# A nanobody against a Paenibacillus DUF1048 protein

A helical glutamate was the landmark of this site on the DUF1048 domain-containing protein from Paenibacillus: in the starting model, the nanobody surrounded it with arginine, tyrosine and leucine side chains. All structures and binding effects described here were computed, and none was measured in an experiment.

Target sequence: MSINDIIVGKKKWRAHVSRVKALPQDYQIVYKEIQKYLFKVGTVELTDWTGLLSGIIDLFEEGAVLGKGVFEVTGSDVAAFCDDLIKDSNT

Starting nanobody: QVQLVESGGGLVQPGGSLRLSCAASGIILSNSYPGWYRQAPGKQRELVARSRSRGITLYADSVKGRFTISRDNDKSTVYLQMNSLKPEDTAVYYCNIRVYFEGSLDYEESWGQGTQVTVSS

Predicted starting complex, target first:
């Protein structure tokens, strides 16, 4: 049973992946790096990251609609962006 | 259950300022992602500002440097400070709040009824 099957269900995960694939390519690249980073630093249950991922895709979609480059949304230090989101989520 | 009530709109001269407020009930604001949209007559509703967390905000280019989104979690209130207002800022402004749930890729989204901002000479 995959992590995706446990956390979010197959249908919801496929819909999430489709939203990512619809983003401009610079956003897709950074999103994949964010996903890898969150899995690396996740010492808590993986379900703690699904809300972060949903919020990140929403923010990226809003940034793309506004014509912003991905680093205008995250800043140049993407790991710091993720760390701030993790800190706010835990507190 | 979530209710959003905007206030602070009105008529103002070009170059003036307004502060919009959005009183939120039925929600813990610190776990939410407030935003402001606007809709001018004959136009599509557009995102003006989105707050994700401290230090992460997104502004439309047309308002960047003039508008500031903020929040007071203790008062469950979201603000939009609008400075250097222009006739092009005339619109109905809507508060929007998104709440994301642990263990889910879904969210809840709530909208206010809107507050009119009119900028005219």
């Amino acid at each position: 049973m995959s992590i995706n099957d446990i956390i979010v269900g197959k249908k919801k995960w496929r819909a999430h992946v489709s939203r990512v694939k619809a983003l401009p390519q610079d956003y897709q690249i950074v999103y994949k790096e964010i996903q890898k980073y969150l899995f690396k630093v996740g010492t808590v249950e993986l379900t703690d990251w699904t809300g972060l991922l949903s919020g990140i895709i929403d923010l990226f979609e809003e940034g793309a609609v506004l014509g912003k480059g991905v680093f205008e949304v995250t800043g140049s230090d993407v790991a710091a962006f993720c760390d701030d989101l993790i800190k706010d989520s835990n507190t | 259950q979530v209710q959003l009530v905007e206030s602070g709109g009105g008529l103002v001269q070009p170059g003036g300022s307004l502060r919009l407020s959005c009183a939120a009930s039925g929600i813990i604001l610190s776990n939410s992602y407030p935003g402001w949209y606007r809709q001018a007559p004959g136009k599509q509703r557009e995102l003006v500002a989105r707050s994700r967390s401290r230090g992460i905000t997104l502004y439309a280019d047309s308002v960047k440097g003039r508008f500031t989104i903020s929040r007071d979690n203790d008062k469950s209130t979201v603000y939009l400070q609008m400075n250097s207002l222009k006739p092009e800022d005339t619109a109905v402004y809507y508060c929007n709040i998104r709440v994301y749930f642990e263990g889910s890729l879904d969210y809840e989204e709530s909208w206010g009824q809107g507050t009119q901002v009119t900028v005219s000479s």

Residues are numbered sequentially along each chain, without an antibody numbering scheme. That glutamate, the target's Glu62, lay one helical turn from its Asp58. The binder's CDR3 loop ran from these acids to the target's Lys12, Trp13 and His16, while CDR2 covered the target's Leu59, Phe81 and Leu85. Each step mutated the best binder so far, called the working design, and was compared with it.

## The CDR1 edge and the CDR3 loop

Step 1 made S30R, and the binder was predicted to hold the target about as firmly as before. Ser30 in CDR1 had no steady contact, whereas the longer arginine reached the target's terminal Thr91. A contact at a chain end probably offered little, and the starting sequence remained the working design.

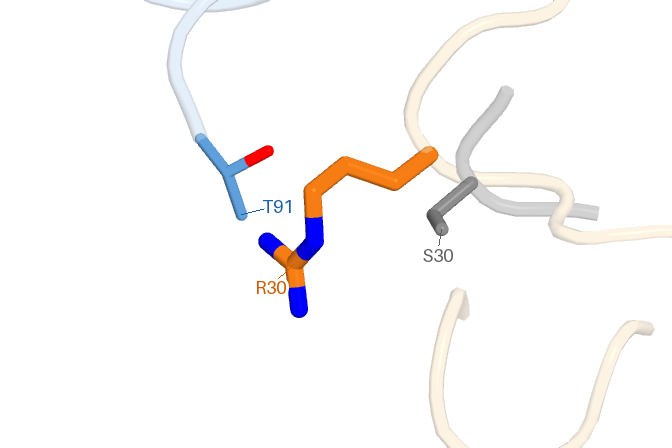
S30R near the target's Thr91, with the old side chain gray, the new one orange and target residues blue. Throughout, dashed lines are the polar contacts of just the one model drawn; a bond that most other predictions lack is treated as absent in the text.

Step 2 combined Y100L and S104L, and the variant was predicted to bind far worse than the working design. The binder's Tyr100 had lain against the target's Ser54, Gly55 and Asp58, hydrogen-bonding to the last, and Ser104 had bonded through its backbone to the target's Thr50. The variant had no reliable docking position. Leucine lacks tyrosine's flat ring and hydroxyl, a plausible cause, although either mutation could have been responsible.

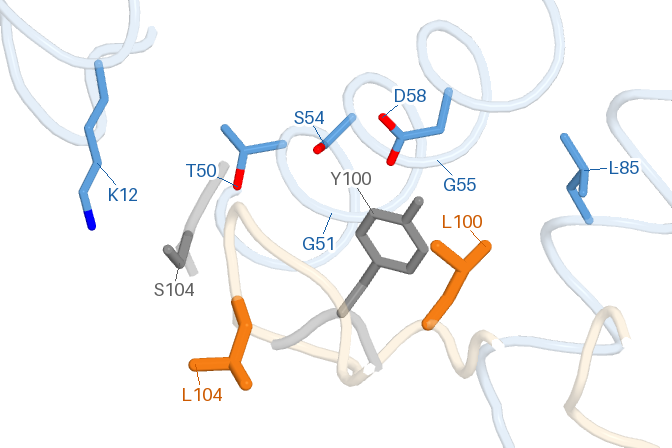
Y100L and S104L with the target's Thr50, Ser54, Gly55 and Asp58.

Step 3, Y100A with F101L and L105P, was a large predicted regression. The binder's Phe101 had only grazed the target, but Leu105 had packed against the target's Trp13, His16, Thr50 and Ser54. No dependable complex emerged. Removing the ring at 100 while stiffening the backbone at 105 may have unseated CDR3.

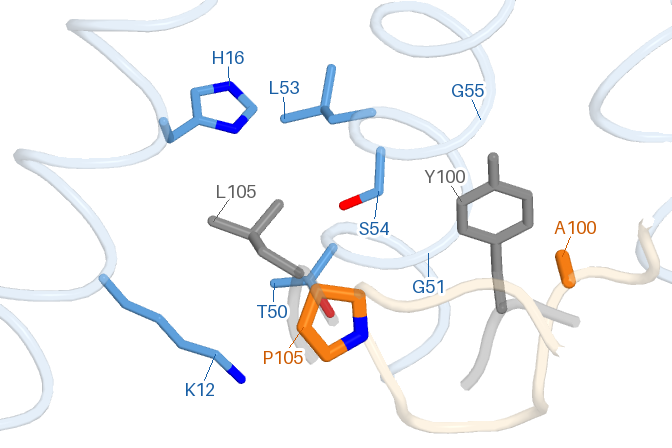
L105P and Y100A with the target's Lys12, His16, Thr50, Ser54 and Gly55.

In step 4, the variant carrying S30R, R54P and L105F had stronger predicted binding. Phe105 kept leucine's packing on the target's Trp13, His16 and Thr50 and added Lys12, while losing the contacts with Ser54. The binder's Arg30 and Pro54 only brushed the target's Asp88, which lost a salt bridge from Arg54 and a hydrogen bond from the binder's Ser53. An aromatic ring may have suited the tryptophan and histidine, but this step did not separate the mutations' effects. All three entered the working design.

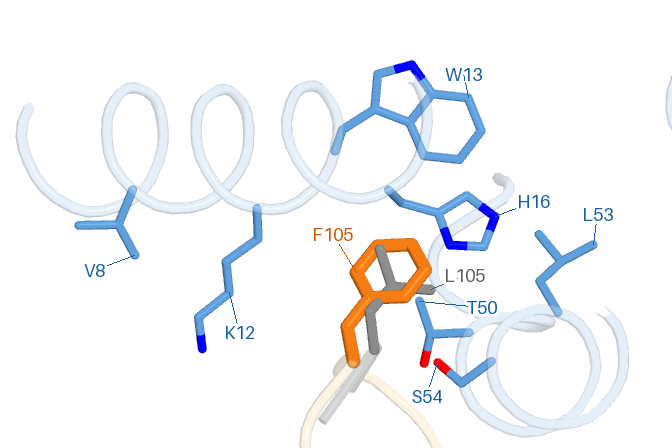
L105F among the target's Lys12, Trp13, His16 and Thr50.

Step 5 evaluated F105P, which gave a looser binder in the prediction. Proline still touched the target's Lys12 and His16 and restored a backbone hydrogen bond to its Ser54, but no longer packed on Trp13 or Thr50. The small ring apparently could not span this patch, and Phe105 stayed.

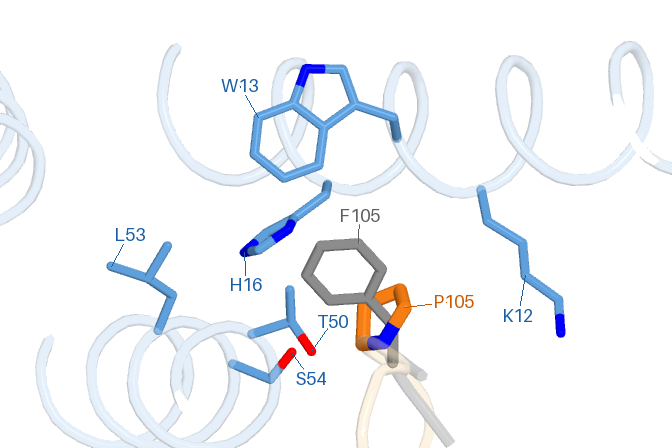
F105P with the target's Lys12, Trp13, His16, Thr50 and Ser54.

## The hydrophobic contacts and their charged neighbors

With L58F and F101L in step 6, the binder was expected to hold the target far less firmly. Its Leu58 in CDR2 had nestled among the target's Leu59, Glu62, Leu66 and Val73, and the variant could not be placed with confidence. Phenylalanine may have been too bulky there, though the loss of the lightly contacting ring at 101 could also have mattered.

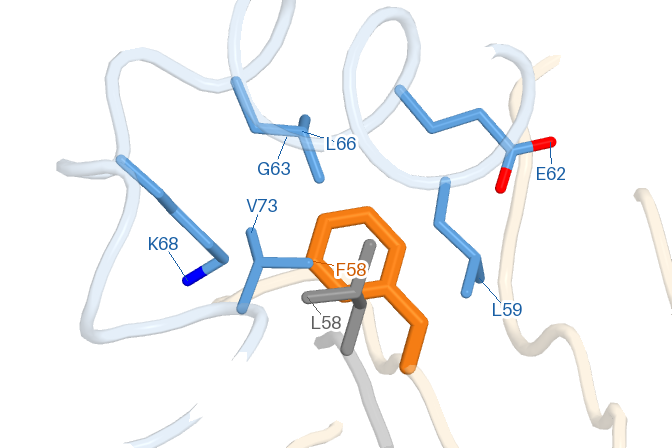
L58F among the target's Leu59, Glu62, Leu66 and Val73.

Step 7 brought Y33Q, I56V and F105L, and the variant was predicted to bind worse than the working design. Gln33 barely reached the target's Gly55, where tyrosine had packed. Val56 kept the target's Phe81 but lost Leu85, and Leu105 gave up the target's His16 while regaining the backbone bond to Ser54. The binder's Arg98 also lost its salt bridge to the target's Asp58. Smaller side chains seemed to thin the packing in several places, and none was kept.

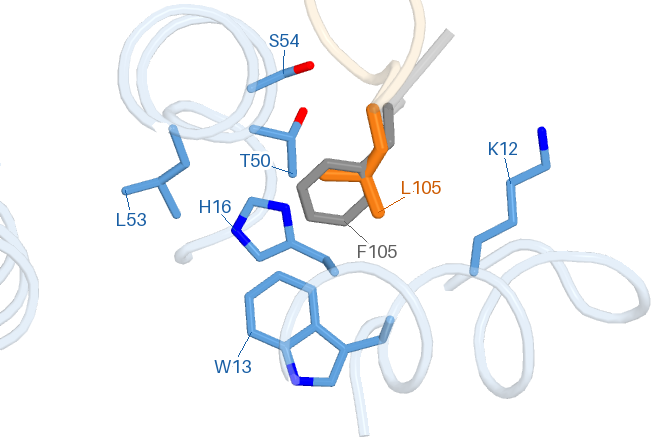
F105L with the target's Lys12, Trp13, His16, Thr50 and Ser54.

Step 8, D106W alone, marked a steep drop in predicted binding. The binder's Asp106 had formed a salt bridge with the target's Lys12, and with tryptophan no credible complex remained. Losing the charge, adding bulk, or both probably disturbed this end of CDR3.

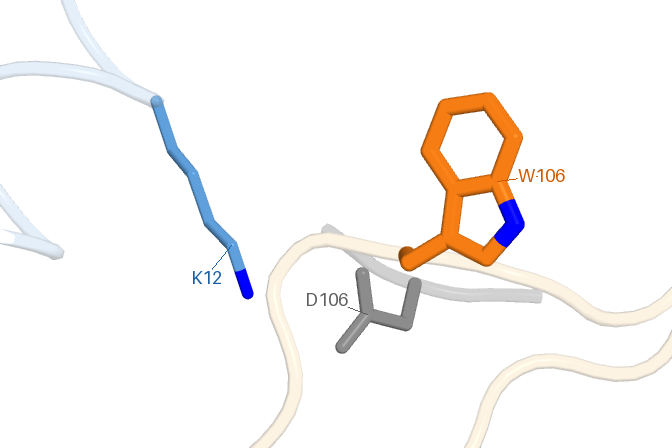
D106W beside the target's Lys12.

For the I56L, R98Y and F105Y variant of step 9, computed binding was much weaker. The binder's Ile56 had packed on the target's Phe81 and Leu85, Arg98 had paired with its Asp58, and Phe105 had covered the Trp13 patch. The variant's placement was uncertain. Losing a positive charge opposite an acid looked the most drastic change, but the effects could not be separated.

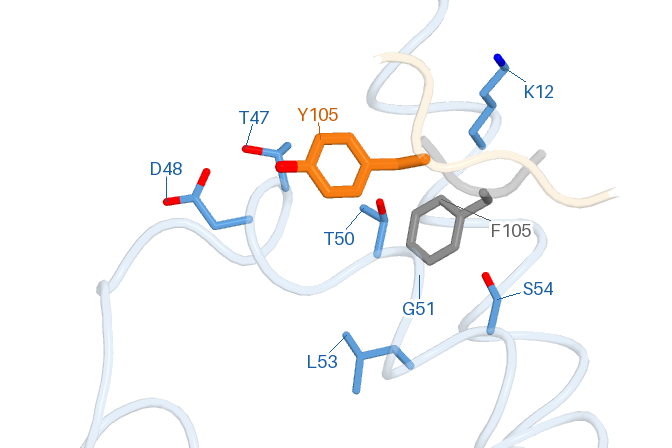
F105Y, laid onto the earlier design's pose, with the target's Lys12, Thr50 and Ser54.

Step 10 tested Y59F, Y100D and D106N, yielding a far looser predicted binder with no trustworthy orientation. The binder's Tyr59 had bonded to the target's Lys68 through its backbone, which phenylalanine could in principle still do. Asp100, however, put a negative charge where tyrosine had bonded to the target's Asp58, and Asn106 removed the charge facing the target's Lys12. Either could explain the result.

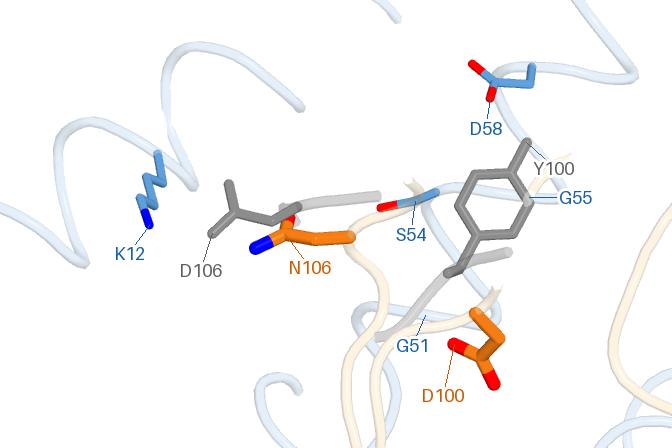
Y100D and D106N, laid onto the earlier design's pose, with the target's Lys12, Gly55 and Asp58.

With Y33T, L58F and D106Y in step 11, the modelled hold on the target was far weaker, and no convincing complex formed. The mutations replaced the ring against the target's Gly55, enlarged the side chain beside its Leu59 and Val73, and removed the partner of its Lys12. The aromatic at 106 echoed step 8, though all three may have contributed.

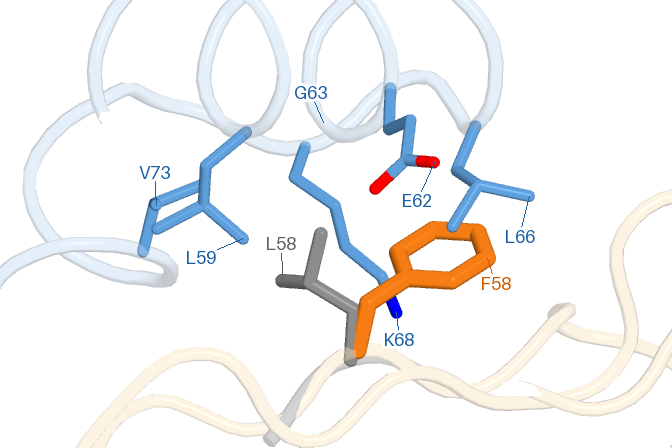
L58F, laid onto the earlier design's pose, with the target's Leu59, Glu62, Leu66 and Val73.

## The acidic helix face

Step 12 made only R98I, which was expected to bind far worse than the working design. The binder's Arg98 had formed a salt bridge with the target's Asp58, and the isoleucine variant did not dock reliably. A short, nonpolar side chain can neither reach nor neutralize that acid, suggesting a need for length and positive charge here.

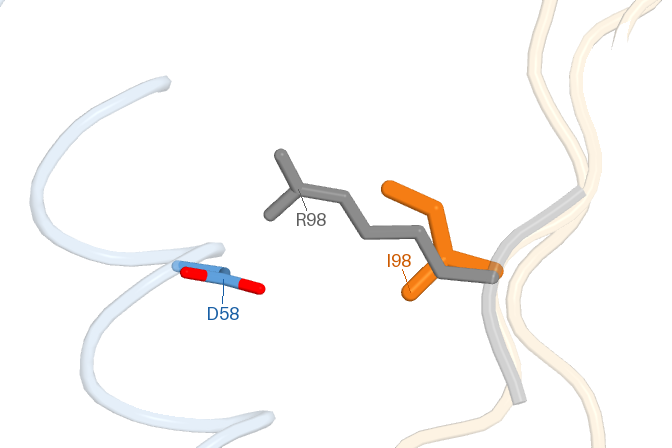
R98I, laid onto the earlier design's pose, near the target's Asp58.

Step 13, combining R50H, Y59I and F105V, was a severe setback in the prediction and left the binding geometry unresolved. The binder's Arg50 had packed against the target's Glu62 and formed a salt bridge with it, whereas histidine is shorter and mostly neutral. The other mutations altered the residue bonded to the target's Lys68 and shrank the one covering its Trp13, so the cause was not isolated.

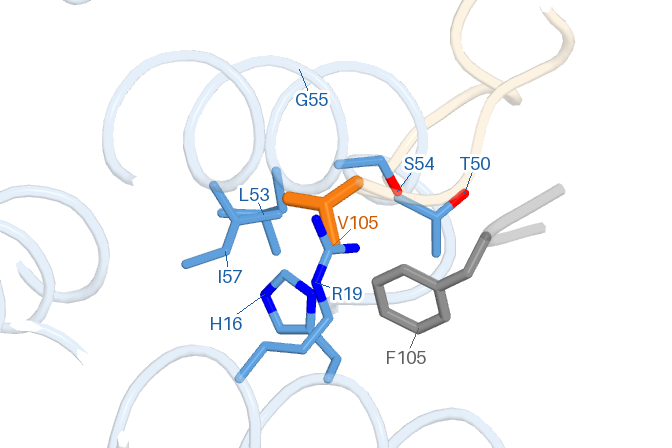
F105V, laid onto the earlier design's pose, with the target's His16, Thr50 and Ser54.

In step 14, the Y33Q, R50I and Y100T variant showed much weaker computed binding, with no well-defined complex. It lacked both tyrosines that had lain over the target's Gly55, as well as Arg50's salt bridge to the target's Glu62. Glycine leaves a helix surface open for flat rings, so losing them may have compounded the loss of charge.

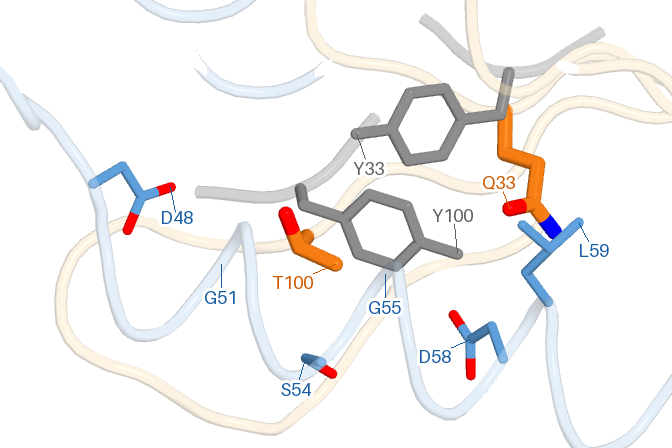
Y100T and Y33Q with the target's Gly55, Asp58 and Leu59.

## The rim and the loop supports

Step 15 evaluated P54R, E102R and F105L, and the binder was predicted to be about as tight as the working design. Arg54 regained the salt bridge to the target's Asp88 but lay near its like-charged Lys87. Arg102 paired with the target's Asp48, whereas glutamate had only brushed its Thr50 and Ser89. Leu105 retained all of phenylalanine's packing partners and bonded through its backbone to the target's Ser54. Exposed salt bridges often gain little because they compete with water, though opposing effects may also have cancelled. The working design was unchanged.

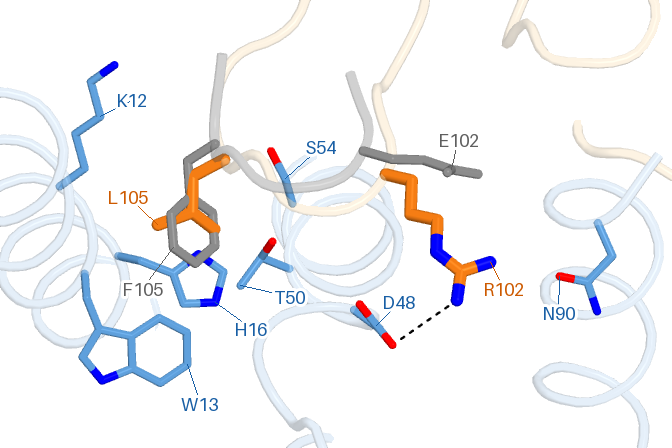
F105L and E102R with the target's Lys12, Trp13, His16, Asp48 and Thr50.

With G55N and F101Y in step 16, the binder held the target more firmly in the model. Asn55 just reached the target's Asp84, where glycine had no steady contact, and Tyr101 grazed the target's Thr50 and Gly51 as phenylalanine had. Elsewhere, the binder's Arg52 gained hydrogen bonds to the target's Ser89 and Leu85 backbone, while Arg98 was now paired with the target's Glu62 instead of Asp58. The benefit may therefore have been indirect. Both mutations were carried forward.

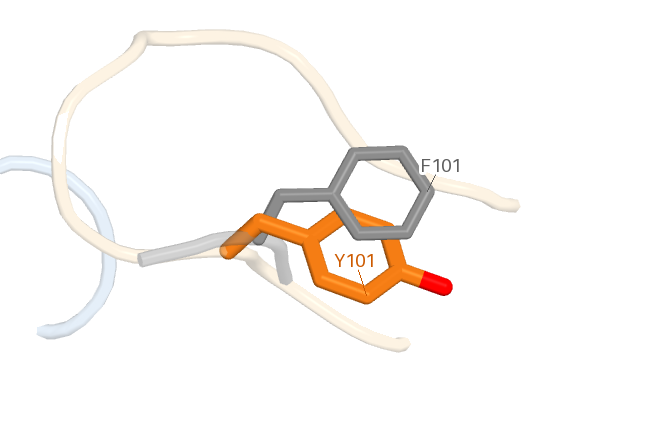
F101Y, with no target residue close enough to be drawn.

Step 17 introduced N31S, R98L and F105L, and the variant was predicted to bind far worse, with no settled complex. The binder's Asn31 had packed on the target's Ser89 and bonded to its backbone, and Arg98 had paired with the target's Glu62. Since Leu105 had been tolerated in step 15, while removing Arg98 had sufficed for a large predicted loss in step 12, R98L was the likeliest cause.

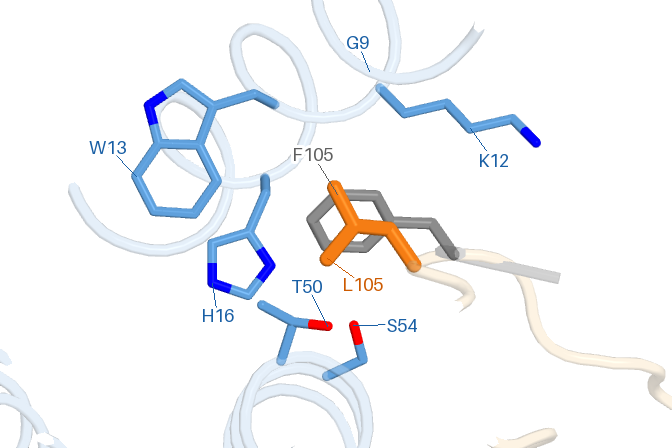
F105L with the target's Lys12, Trp13, His16 and Thr50.

Step 18, P34V, was a predicted improvement and was kept. Neither proline nor valine at this CDR1 position made steady contact with the target. The neighboring Tyr33 gained packing on the target's Leu59, and the binder's Arg98 on the target's Asp58, while a few other contacts lapsed. Valine may have let the backbone seat these residues better, but the contacts alone did not explain the gain.

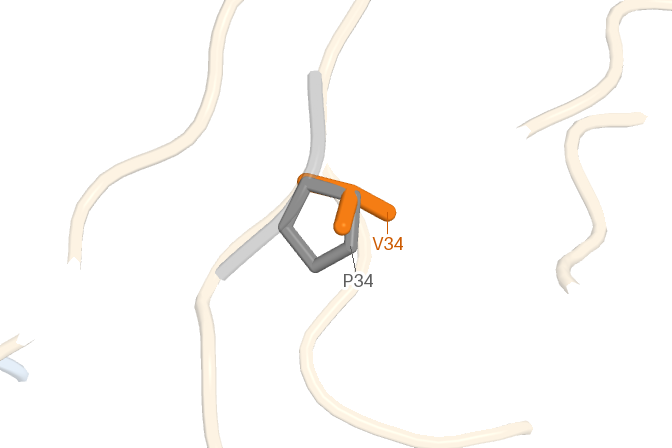
P34V, with no target residue close enough to be drawn.

## What this target wants from a binder

The best design overall carried S30R, P34V, R54P, G55N, F101Y and L105F, and was predicted to bind far better than the starting nanobody, with a confidently modelled interface.

Final nanobody: QVQLVESGGGLVQPGGSLRLSCAASGIILRNSYVGWYRQAPGKQRELVARSRSPNITLYADSVKGRFTISRDNDKSTVYLQMNSLKPEDTAVYYCNIRVYYEGSFDYEESWGQGTQVTVSS

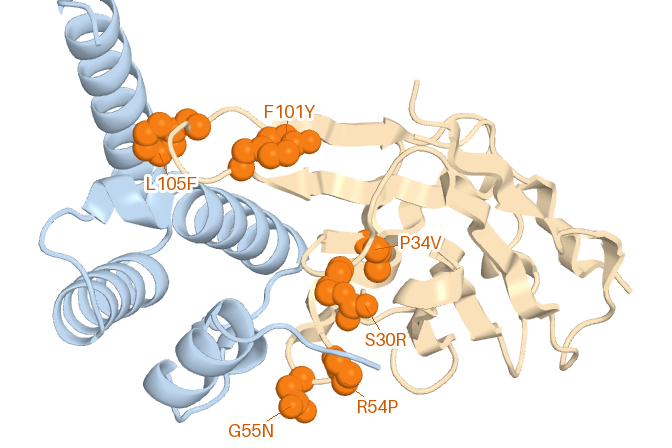
The final complex, with the target pale blue, the binder pale orange and the side chains that differ from the start as orange spheres.

The predictions favored long, positive side chains opposite the target's Asp58 and Glu62, supplied by the binder's Arg98 and Arg50, and an acid at binder position 106 opposite the target's Lys12. Single mutations supported Arg98 and Asp106, whereas Arg50 was changed only in combinations.

They also favored a large hydrophobic residue at 105, phenylalanine or in some settings leucine, against the target's Trp13 and His16. On evidence from combined mutations, they preferred tyrosines at 33 and 100 over the target's Gly55, with the binder's Ile56 and Leu58 on the nonpolar surface formed by the target's Leu59, Val73, Phe81 and Leu85.

The changes to avoid were neutralizing the core charge pairs, proline at 105, smaller side chains at 100 and possibly extra bulk at 58. Added contacts at the rim brought no clear predicted benefit by themselves. Binder positions with little or no target contact, such as 34 and the pair 55 and 101, offered room for improvement while the central contacts stayed in place.